Side-chain changes in a minibinder designed against a DUF6573 family protein

Target, a DUF6573 family protein from Colwelliaceae (possibly one domain of it): MDSELIDVSETAADVGYGFNTIGAPVFLTQKLWNLCVHWEQKNTDEQGFQEQNARLWDVLFICGTSLELNLQSFFNSMSHQYSILVIPRDGTSTAPVRAQLEASGNSEQGTLEIDLIDLVPNESEAW

Starting design, a 65-residue minibinder: MKTKEEKIEELEEEQKEPYNEALEELIEVVAINGSQSKEAKELHKEIVKVLNKYRKALKKILESN

Structure prediction before any mutation:
């Protein structure tokens, strides 16, 4: 596996909600980070203005809120799927798409890892 | 006639669609306004109120004879 994990535990603690209930360190996969979080000036030049920290907060806020609503299911399966709307860092997109995400628990390490499953068109809303 | 398990399943089925609708609205509000906006925070508070009503209803079922 060529991916490295990015530790976002400090921000997850600031978000709170389900992250506080679970209490585990929180990591993002490189795939999720690169497409839905990371943002530089060159990306703004190509795709319009975004802020990396705001993008990180959006990923975590929806996760923490939806985890809190689904704690029983999460503890049964150690998996929680959710979605956000995000402009992916792909050099071309200027409108949000739906990012399908999965937060998985690792009971041996006691950690929570969030991964990007798919990017799909936002069919529920015209953009 | 209904068991506790059956009452719980009915409660969960009744809550499934309202929860999904609230989360979709939150996803859209966050996309428009940002997750740290007043709009997102206020909608989150409304979602928590619904969750607390569900938890109270569940507690009553679990404590019933």
């Amino acid at each position: 596996m060529d991916s490295e994990l990015i530790d976002v535990s400090e921000t997850a603690a600031d978000v709170g909600y389900g992250f506080n209930t679970i209490g585990a360190p929180v990591f993002l996969t490189q795939k999720l980070w690169n497409l839905c979080v990371h943002w530089e000036q060159k990306n703004t030049d190509e795709q319009g203005f975004q802020e990396q920290n705001a993008r990180l907060w959006d990923v975590l806020f929806i996760c923490g809120t939806s985890l809190e609503l689904n704690l029983q299911s999460f503890f049964n399966s150690m998996s929680h799927q959710y979605s956000i709307l995000v402009i992916p860092r792909d050099g071309t997109s200027t409108a949000p798409v739906r990012a399908q995400l999965e937060a998985s628990g690792n009971s041996e390490q006691g950690t929570l890892e969030i991964d990007l499953i798919d990017l799909v068109p936002n069919e529920s809303e015209a953009w | 006639m209904k068991t506790k398990e059956e009452k719980i399943e009915e409660l969960e089925e009744e809550q499934k669609e309202p929860y999904n609708e609230a989360l979709e609205e939150l996803i859209e509000v966050v996309a428009i306004n940002g997750s740290q906006s007043k709009e997102a925070k206020e909608l989150h508070k409304e979602i928590v109120k619904v969750l607390n009503k569900y938890r109270k209803a569940l507690k009553k079922i679990l404590e019933s004879n």

The site comprised a largely helical stretch of the target, including Trp57, Asp58, Phe61, Ile62, Thr65, Ser66, Glu68 and Leu69, together with strand residues Ser83 to Leu85 and Arg98, and Tyr17 in a loop. The binder met it with two helices and their connecting loop. All structures and effects described here were predicted by a model, and none was checked by experiment. Each design was compared with the best one up to that point, called the reference, which was initially the starting design.

1. Changing Val48 to Met, in the binder's second helix, improved predicted binding. Valine had made no persistent contact with the target, whereas methionine just reached target Thr65. The longer, flexible side chain may have extended the nonpolar edge of the interface, although so light a contact was only a partial explanation. This design became the reference.

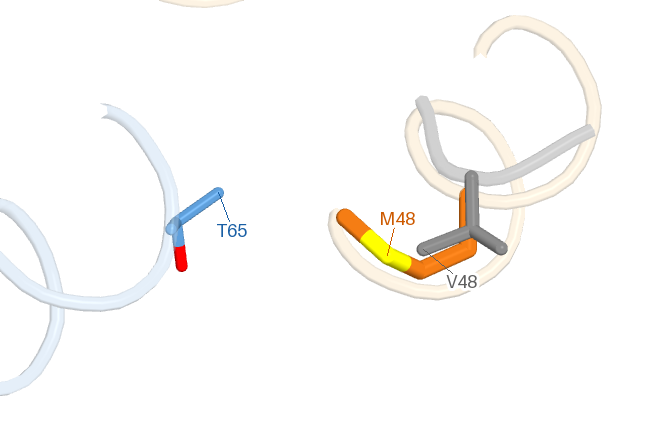
Val48 to Met beside target Thr65, with the old side chain in gray, the new one in orange and target residues in blue. Each close-up shows one of several predicted models, with close polar atoms joined by dashes; some don't hold up in repeat predictions, and the text doesn't count them.

2. Ala31 to Glu, in the first helix, was predicted to destabilize the complex greatly. Alanine had rested against target Leu85 and Trp127. Glutamate kept the Leu85 contact and formed a salt bridge with target Arg98, but the binder shifted and its Glu24 lost that same partner. Binder Tyr19 moved from target Leu69 to Glu68, and binder Leu23 left target Ser66. The new ion pair apparently came at the expense of the existing fit.

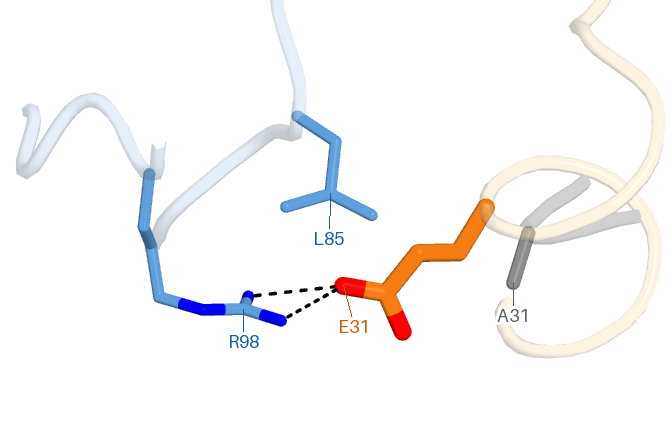
Ala31 to Glu with target Leu85 and Arg98, the two binders superimposed.

3. With Glu28 changed to Gln in the first helix, predicted binding was essentially unchanged. Glutamate had grazed target Leu85 and Ser124, and glutamine grazed Leu85 and Arg98. Removing the charge while preserving the shape seemed to matter little at this peripheral position, and Glu28 was retained.

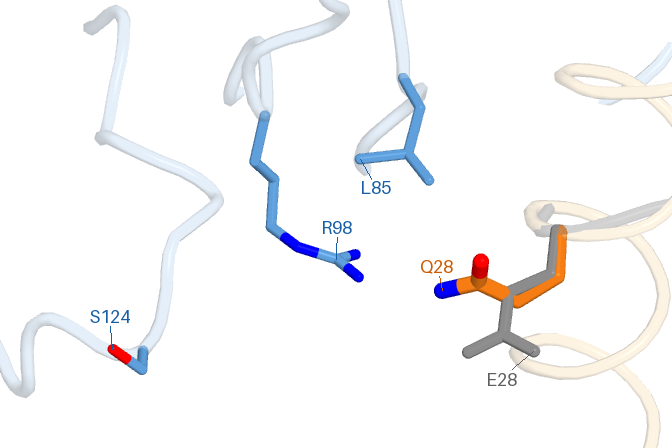
Glu28 to Gln near target Leu85, Arg98 and Ser124.

4. Replacing Ile47 with Ser in the second helix made the binder far less likely to bind, by the model. Isoleucine had lain against target Leu69, and the serine variant could not be placed reliably on the target. A small polar side chain probably left this hydrophobic contact unfilled and may also have loosened the packing between the binder's helices.

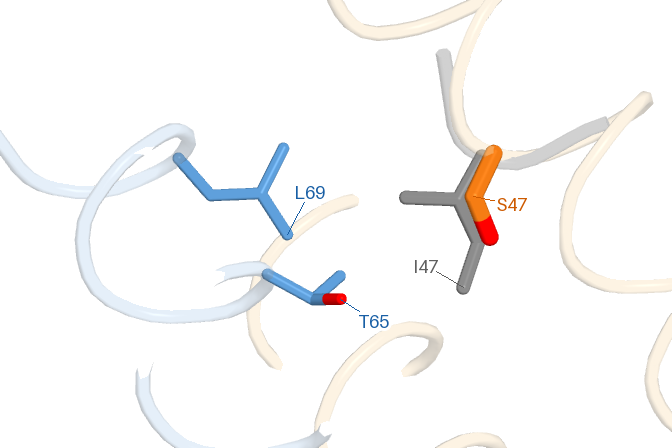
Ile47 to Ser with target Thr65 and Leu69, the variant overlaid on the reference pose.

5. Gln36 to Phe, in the connecting loop, was computed to be unfavorable. Glutamine had contacted target Trp57, and phenylalanine reached Asn53 and Ala54 as well. The binder moved, however: its Leu23 separated from target Ser66 and Leu69, and its Glu24 from target Arg98. New contacts from binder Lys16 to target Leu69 and from binder Tyr19 to target Thr65 evidently did not compensate.

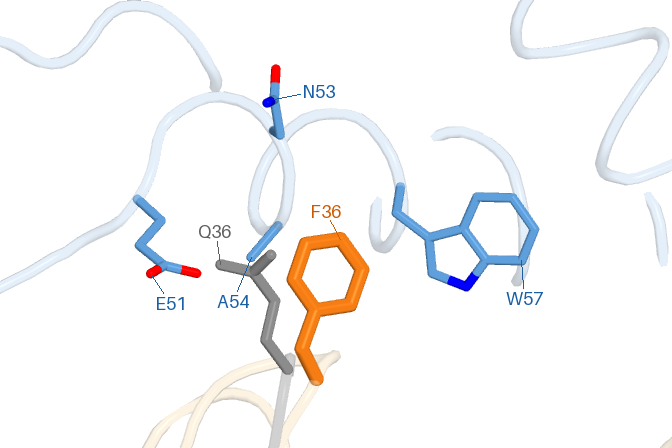
Gln36 to Phe with target Asn53, Ala54 and Trp57, the two binders superimposed.

6. Shortening Arg55 to Ala in the second helix was predicted to weaken binding. Arginine had formed a salt bridge with target Glu68, while alanine made no lasting contact. The result suggested that this charge pair was useful even at the end of the interface.

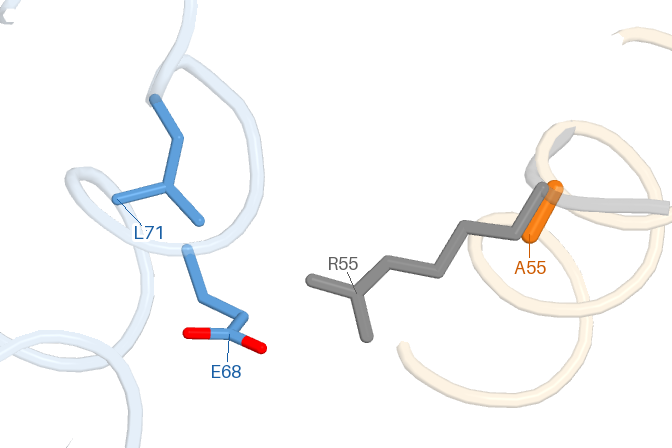
Arg55 to Ala near target Glu68 and Leu71.

7. When Tyr19 in the first helix was changed to Ser, predicted binding was sharply reduced. The tyrosine ring had covered target Leu69, and without it the model found no dependable binding arrangement. Serine retained a hydroxyl but offered little nonpolar surface, so the ring was probably what mattered. As with binder Ile47, a small polar residue seemed a poor neighbor for this leucine.

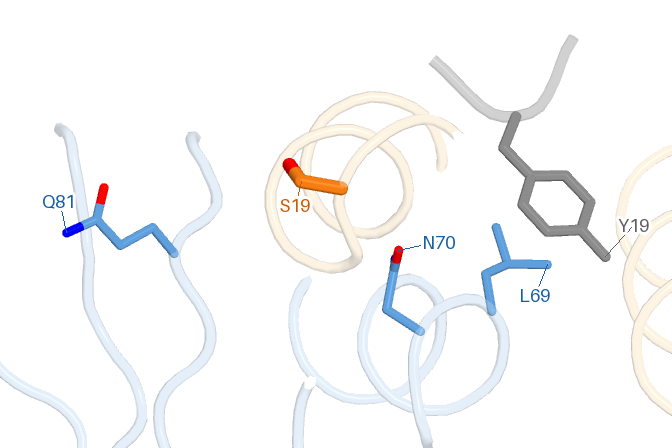
Tyr19 to Ser with target Leu69, Asn70 and Gln81, the variant overlaid on the reference pose.

8. His44 to Ile, in the second helix, was computed to be highly unfavorable. Histidine had fitted against target Tyr17, Phe61 and Thr65 and hydrogen-bonded to the threonine. With isoleucine, the binder's placement became uncertain. Although hydrophobic enough for the aromatic neighbors, its side chain could not supply the hydrogen bond, and its branching near the backbone may have fitted poorly.

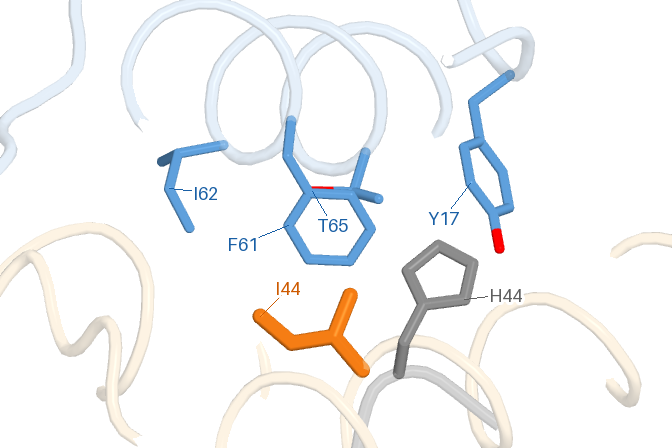
His44 to Ile among target Tyr17, Phe61, Ile62 and Thr65.

9. Changing Leu26 to Asp in the first helix was predicted to weaken binding severely. Leucine had nestled against target Phe61, Ile62 and Thr65, and aspartate held none of these contacts. The binder shifted, pulling its Leu23 off target Ser66 and Leu69 and its Ile27 off target Ile62, while its Tyr19 found hydrogen bonds to target Thr65 and the Ile62 backbone. The likely cause was the cost of burying a carboxylate against a nonpolar patch.

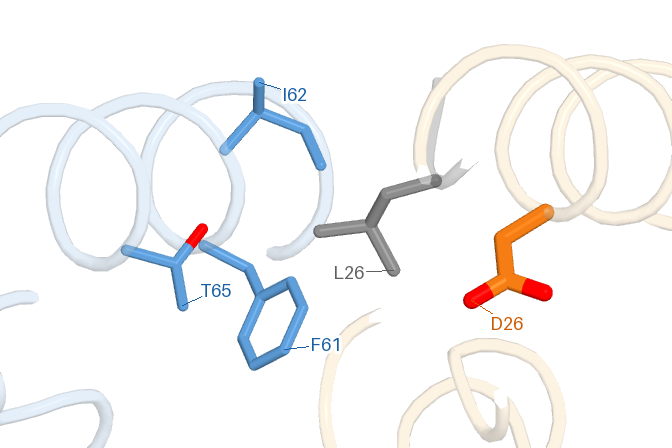
Leu26 to Asp facing target Phe61, Ile62 and Thr65.

10. Ser35 to Lys, in the loop, was predicted to destabilize the complex markedly. Serine had sat against target Asp58 and Phe61, with hydrogen bonds to Asp58 that involved the backbone of each residue. The lysine variant yielded no trustworthy model of the complex. A positive charge might have seemed suited to an aspartate, but the long side chain probably could not fit such a close approach.

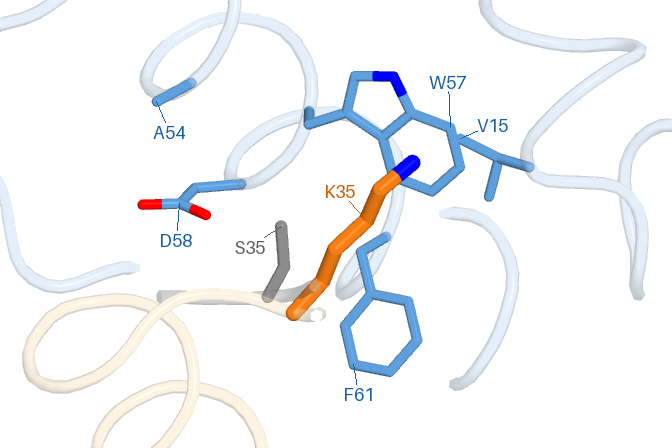
Ser35 to Lys with target Trp57, Asp58 and Phe61, the variant overlaid on the reference pose.

11. Changing the same Ser35 to Asn reduced predicted binding, though less drastically. Asparagine still hydrogen-bonded to target Asp58 and touched Phe61, and it reached Trp57 and the Ala54 backbone. However, the backbone hydrogen bonds between position 35 and Asp58 disappeared, and binder Gln36 lost contact with target Trp57. Both changes at this position suggested that serine's small size let the loop sit close to the target helix.

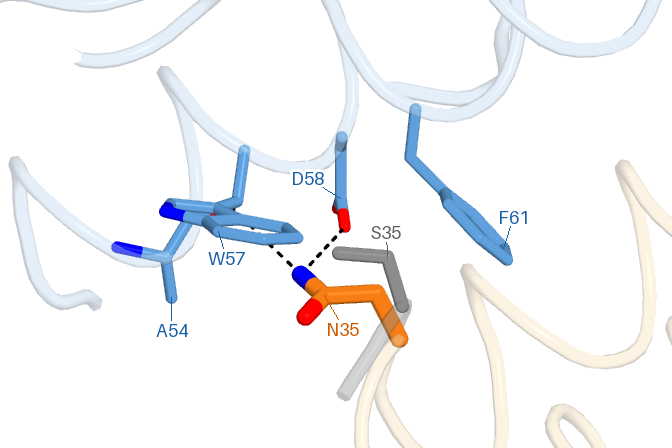
Ser35 to Asn with target Ala54, Trp57, Asp58 and Phe61.

12. His44 to Gln, in the second helix, was predicted to strengthen binding. Glutamine packed less against target Thr65 than histidine had, but preserved the hydrogen bond to it and the contacts with Tyr17 and Phe61. Binder Met48 now settled against target Tyr17 and Thr65, and binder Ser35 gained a hydrogen bond to the backbone of target Trp57. Unlike isoleucine, the flexible amide kept the polar interaction, and it may have made room for the methionine. This design, carrying Met48 and Gln44, became the reference.

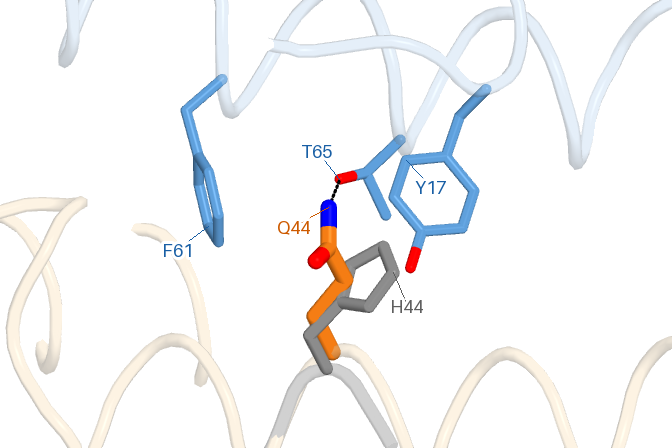
His44 to Gln with target Tyr17, Phe61 and Thr65.

13. With Glu21 changed to Ala in the first helix, the binder was less likely to bind, by the model. Neither side chain had a sustained contact with the target, so the contacts did not explain the result.

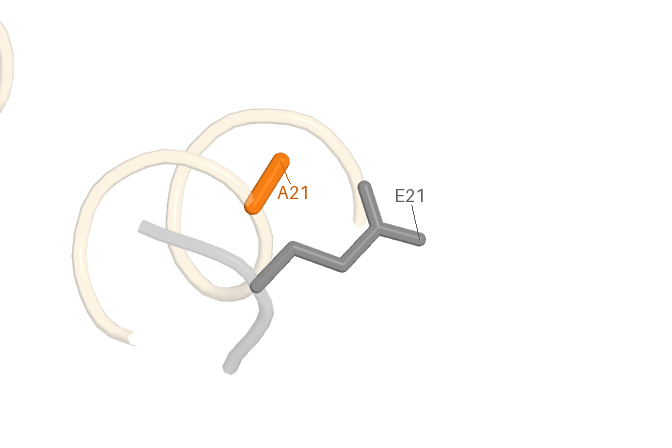
Glu21 to Ala with the two binders superimposed and no target residue close enough to be drawn.

14. Ile32 to Leu, near the end of the first helix, was computed to be about neutral. Neither residue engaged the target consistently, and an exchange between similar hydrophobic side chains away from the interface presumably disturbed little. Ile32 was retained.

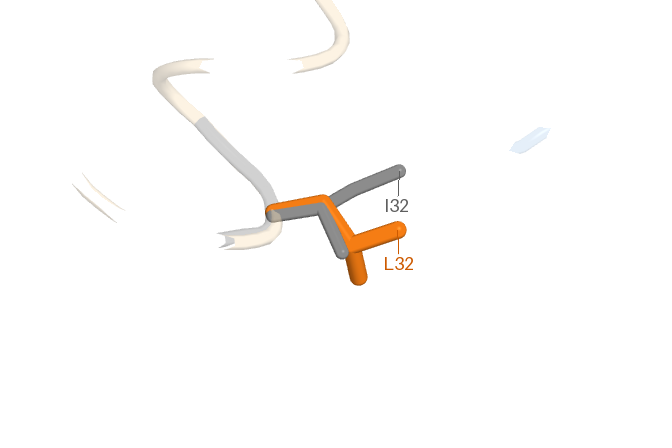
Ile32 to Leu, with no target residue near enough to be shown.

15. Replacing Glu24 with Leu in the first helix greatly reduced predicted binding. Glutamate had paired with target Arg98, and the leucine variant gave no reliable pose. Leucine could not complement the arginine's charge, and the lost salt bridge may have helped to position this helix beside the target's strands.

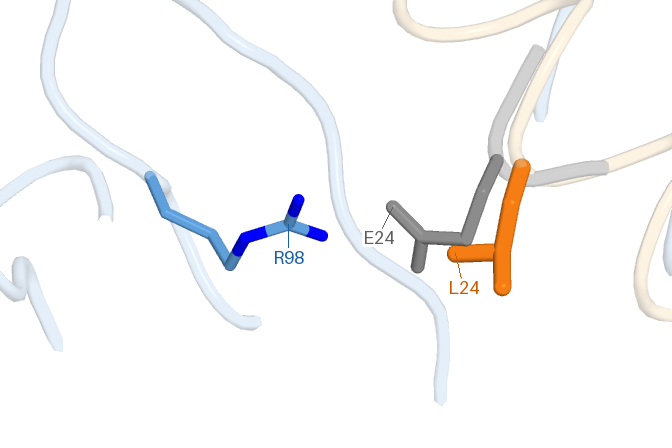
Glu24 to Leu with target Arg98, the variant overlaid on the reference pose.

16. Glu28 to Gln, now made in the reference containing Gln44, again left predicted binding about the same. Glutamate had brushed target Leu85, and glutamine made similarly faint contacts with Leu85, Arg98 and Glu125. In contrast to Glu24, this residue apparently did not need its charge. The change was not carried forward.

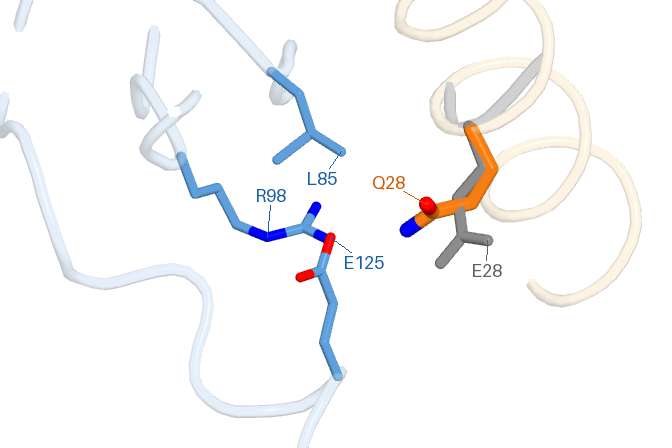
Glu28 to Gln near target Leu85, Arg98 and Glu125.

17. Leu51 to His, in the second helix, had no clear effect on predicted binding. Histidine kept the leucine's contacts with target Glu68 and Leu69 and added a hydrogen bond to the Glu68 backbone, while binder Gln44 gained one to target Tyr17. These bonds may simply have offset the cost of removing water from a more polar side chain. Leu51 was retained.

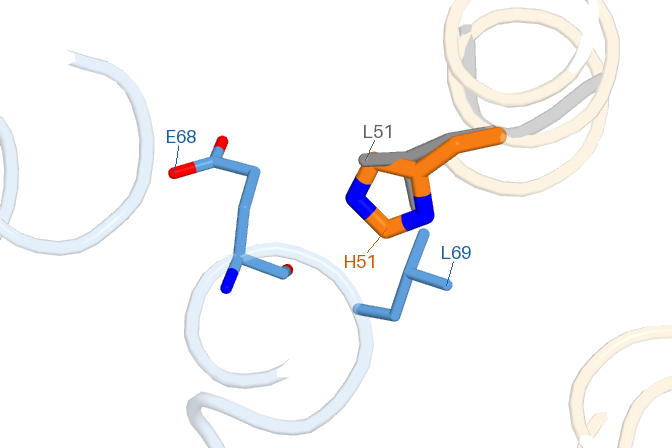
Leu51 to His beside target Glu68 and Leu69.

18. Changing Met48 to Glu in the second helix was computed to be strongly unfavorable. Methionine had lain across target Tyr17, Thr65 and Glu68, whereas glutamate made no stable contact. Binder Gln44 also lost its hydrogen bond to target Thr65, and binder Leu23 its contact with target Leu69. Repulsion from Glu68 and the loss of nonpolar surface were plausible causes. Together with the earlier valine, this suggested that the position needed reach without a negative charge.

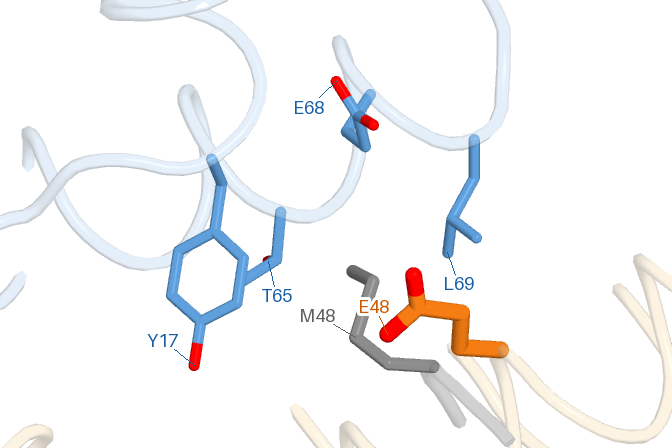
Met48 to Glu with target Tyr17, Thr65, Glu68 and Leu69.

The best design overall was design 12, which combined Val48 to Met with His44 to Gln. Its predicted binding was greatly improved over the starting design, and its interface was modelled with confidence.

Final design: MKTKEEKIEELEEEQKEPYNEALEELIEVVAINGSQSKEAKELQKEIMKVLNKYRKALKKILESN

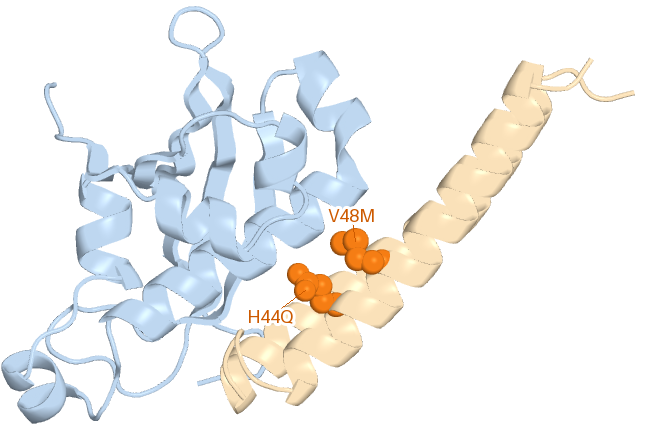
The final complex, with the target in pale blue, the binder in pale orange and the changed side chains, Gln44 and Met48, as orange spheres.

Overall, the predictions favored nonpolar cover for target Phe61, Ile62 and Leu69. Binder Leu26 served the first two, and Tyr19 and Ile47 the third. Binder Leu23, Ile27, Val30 and Ala40 completed this surface but were not varied. Near target Tyr17 and Thr65, the model preferred a flexible hydrogen-bonding side chain at binder position 44 (Gln) beside a long nonpolar one at 48 (Met). It also favored a small serine at 35 against target Asp58, and complementary charges at either side, with binder Glu24 facing target Arg98 and binder Arg55 facing target Glu68. Binder positions 28, 32 and 51 tolerated the changes tried.

The predictions argued against small polar residues at binder positions 19 and 47, acidic residues at 26, 31 and 48, larger side chains at 35, and nonpolar replacements at 24, 44 and 55. Alanine at 21 was also disfavored, for no evident reason. Added contacts, such as those of Glu31 or Phe36, were not favored when the binder's existing fit was displaced along with them.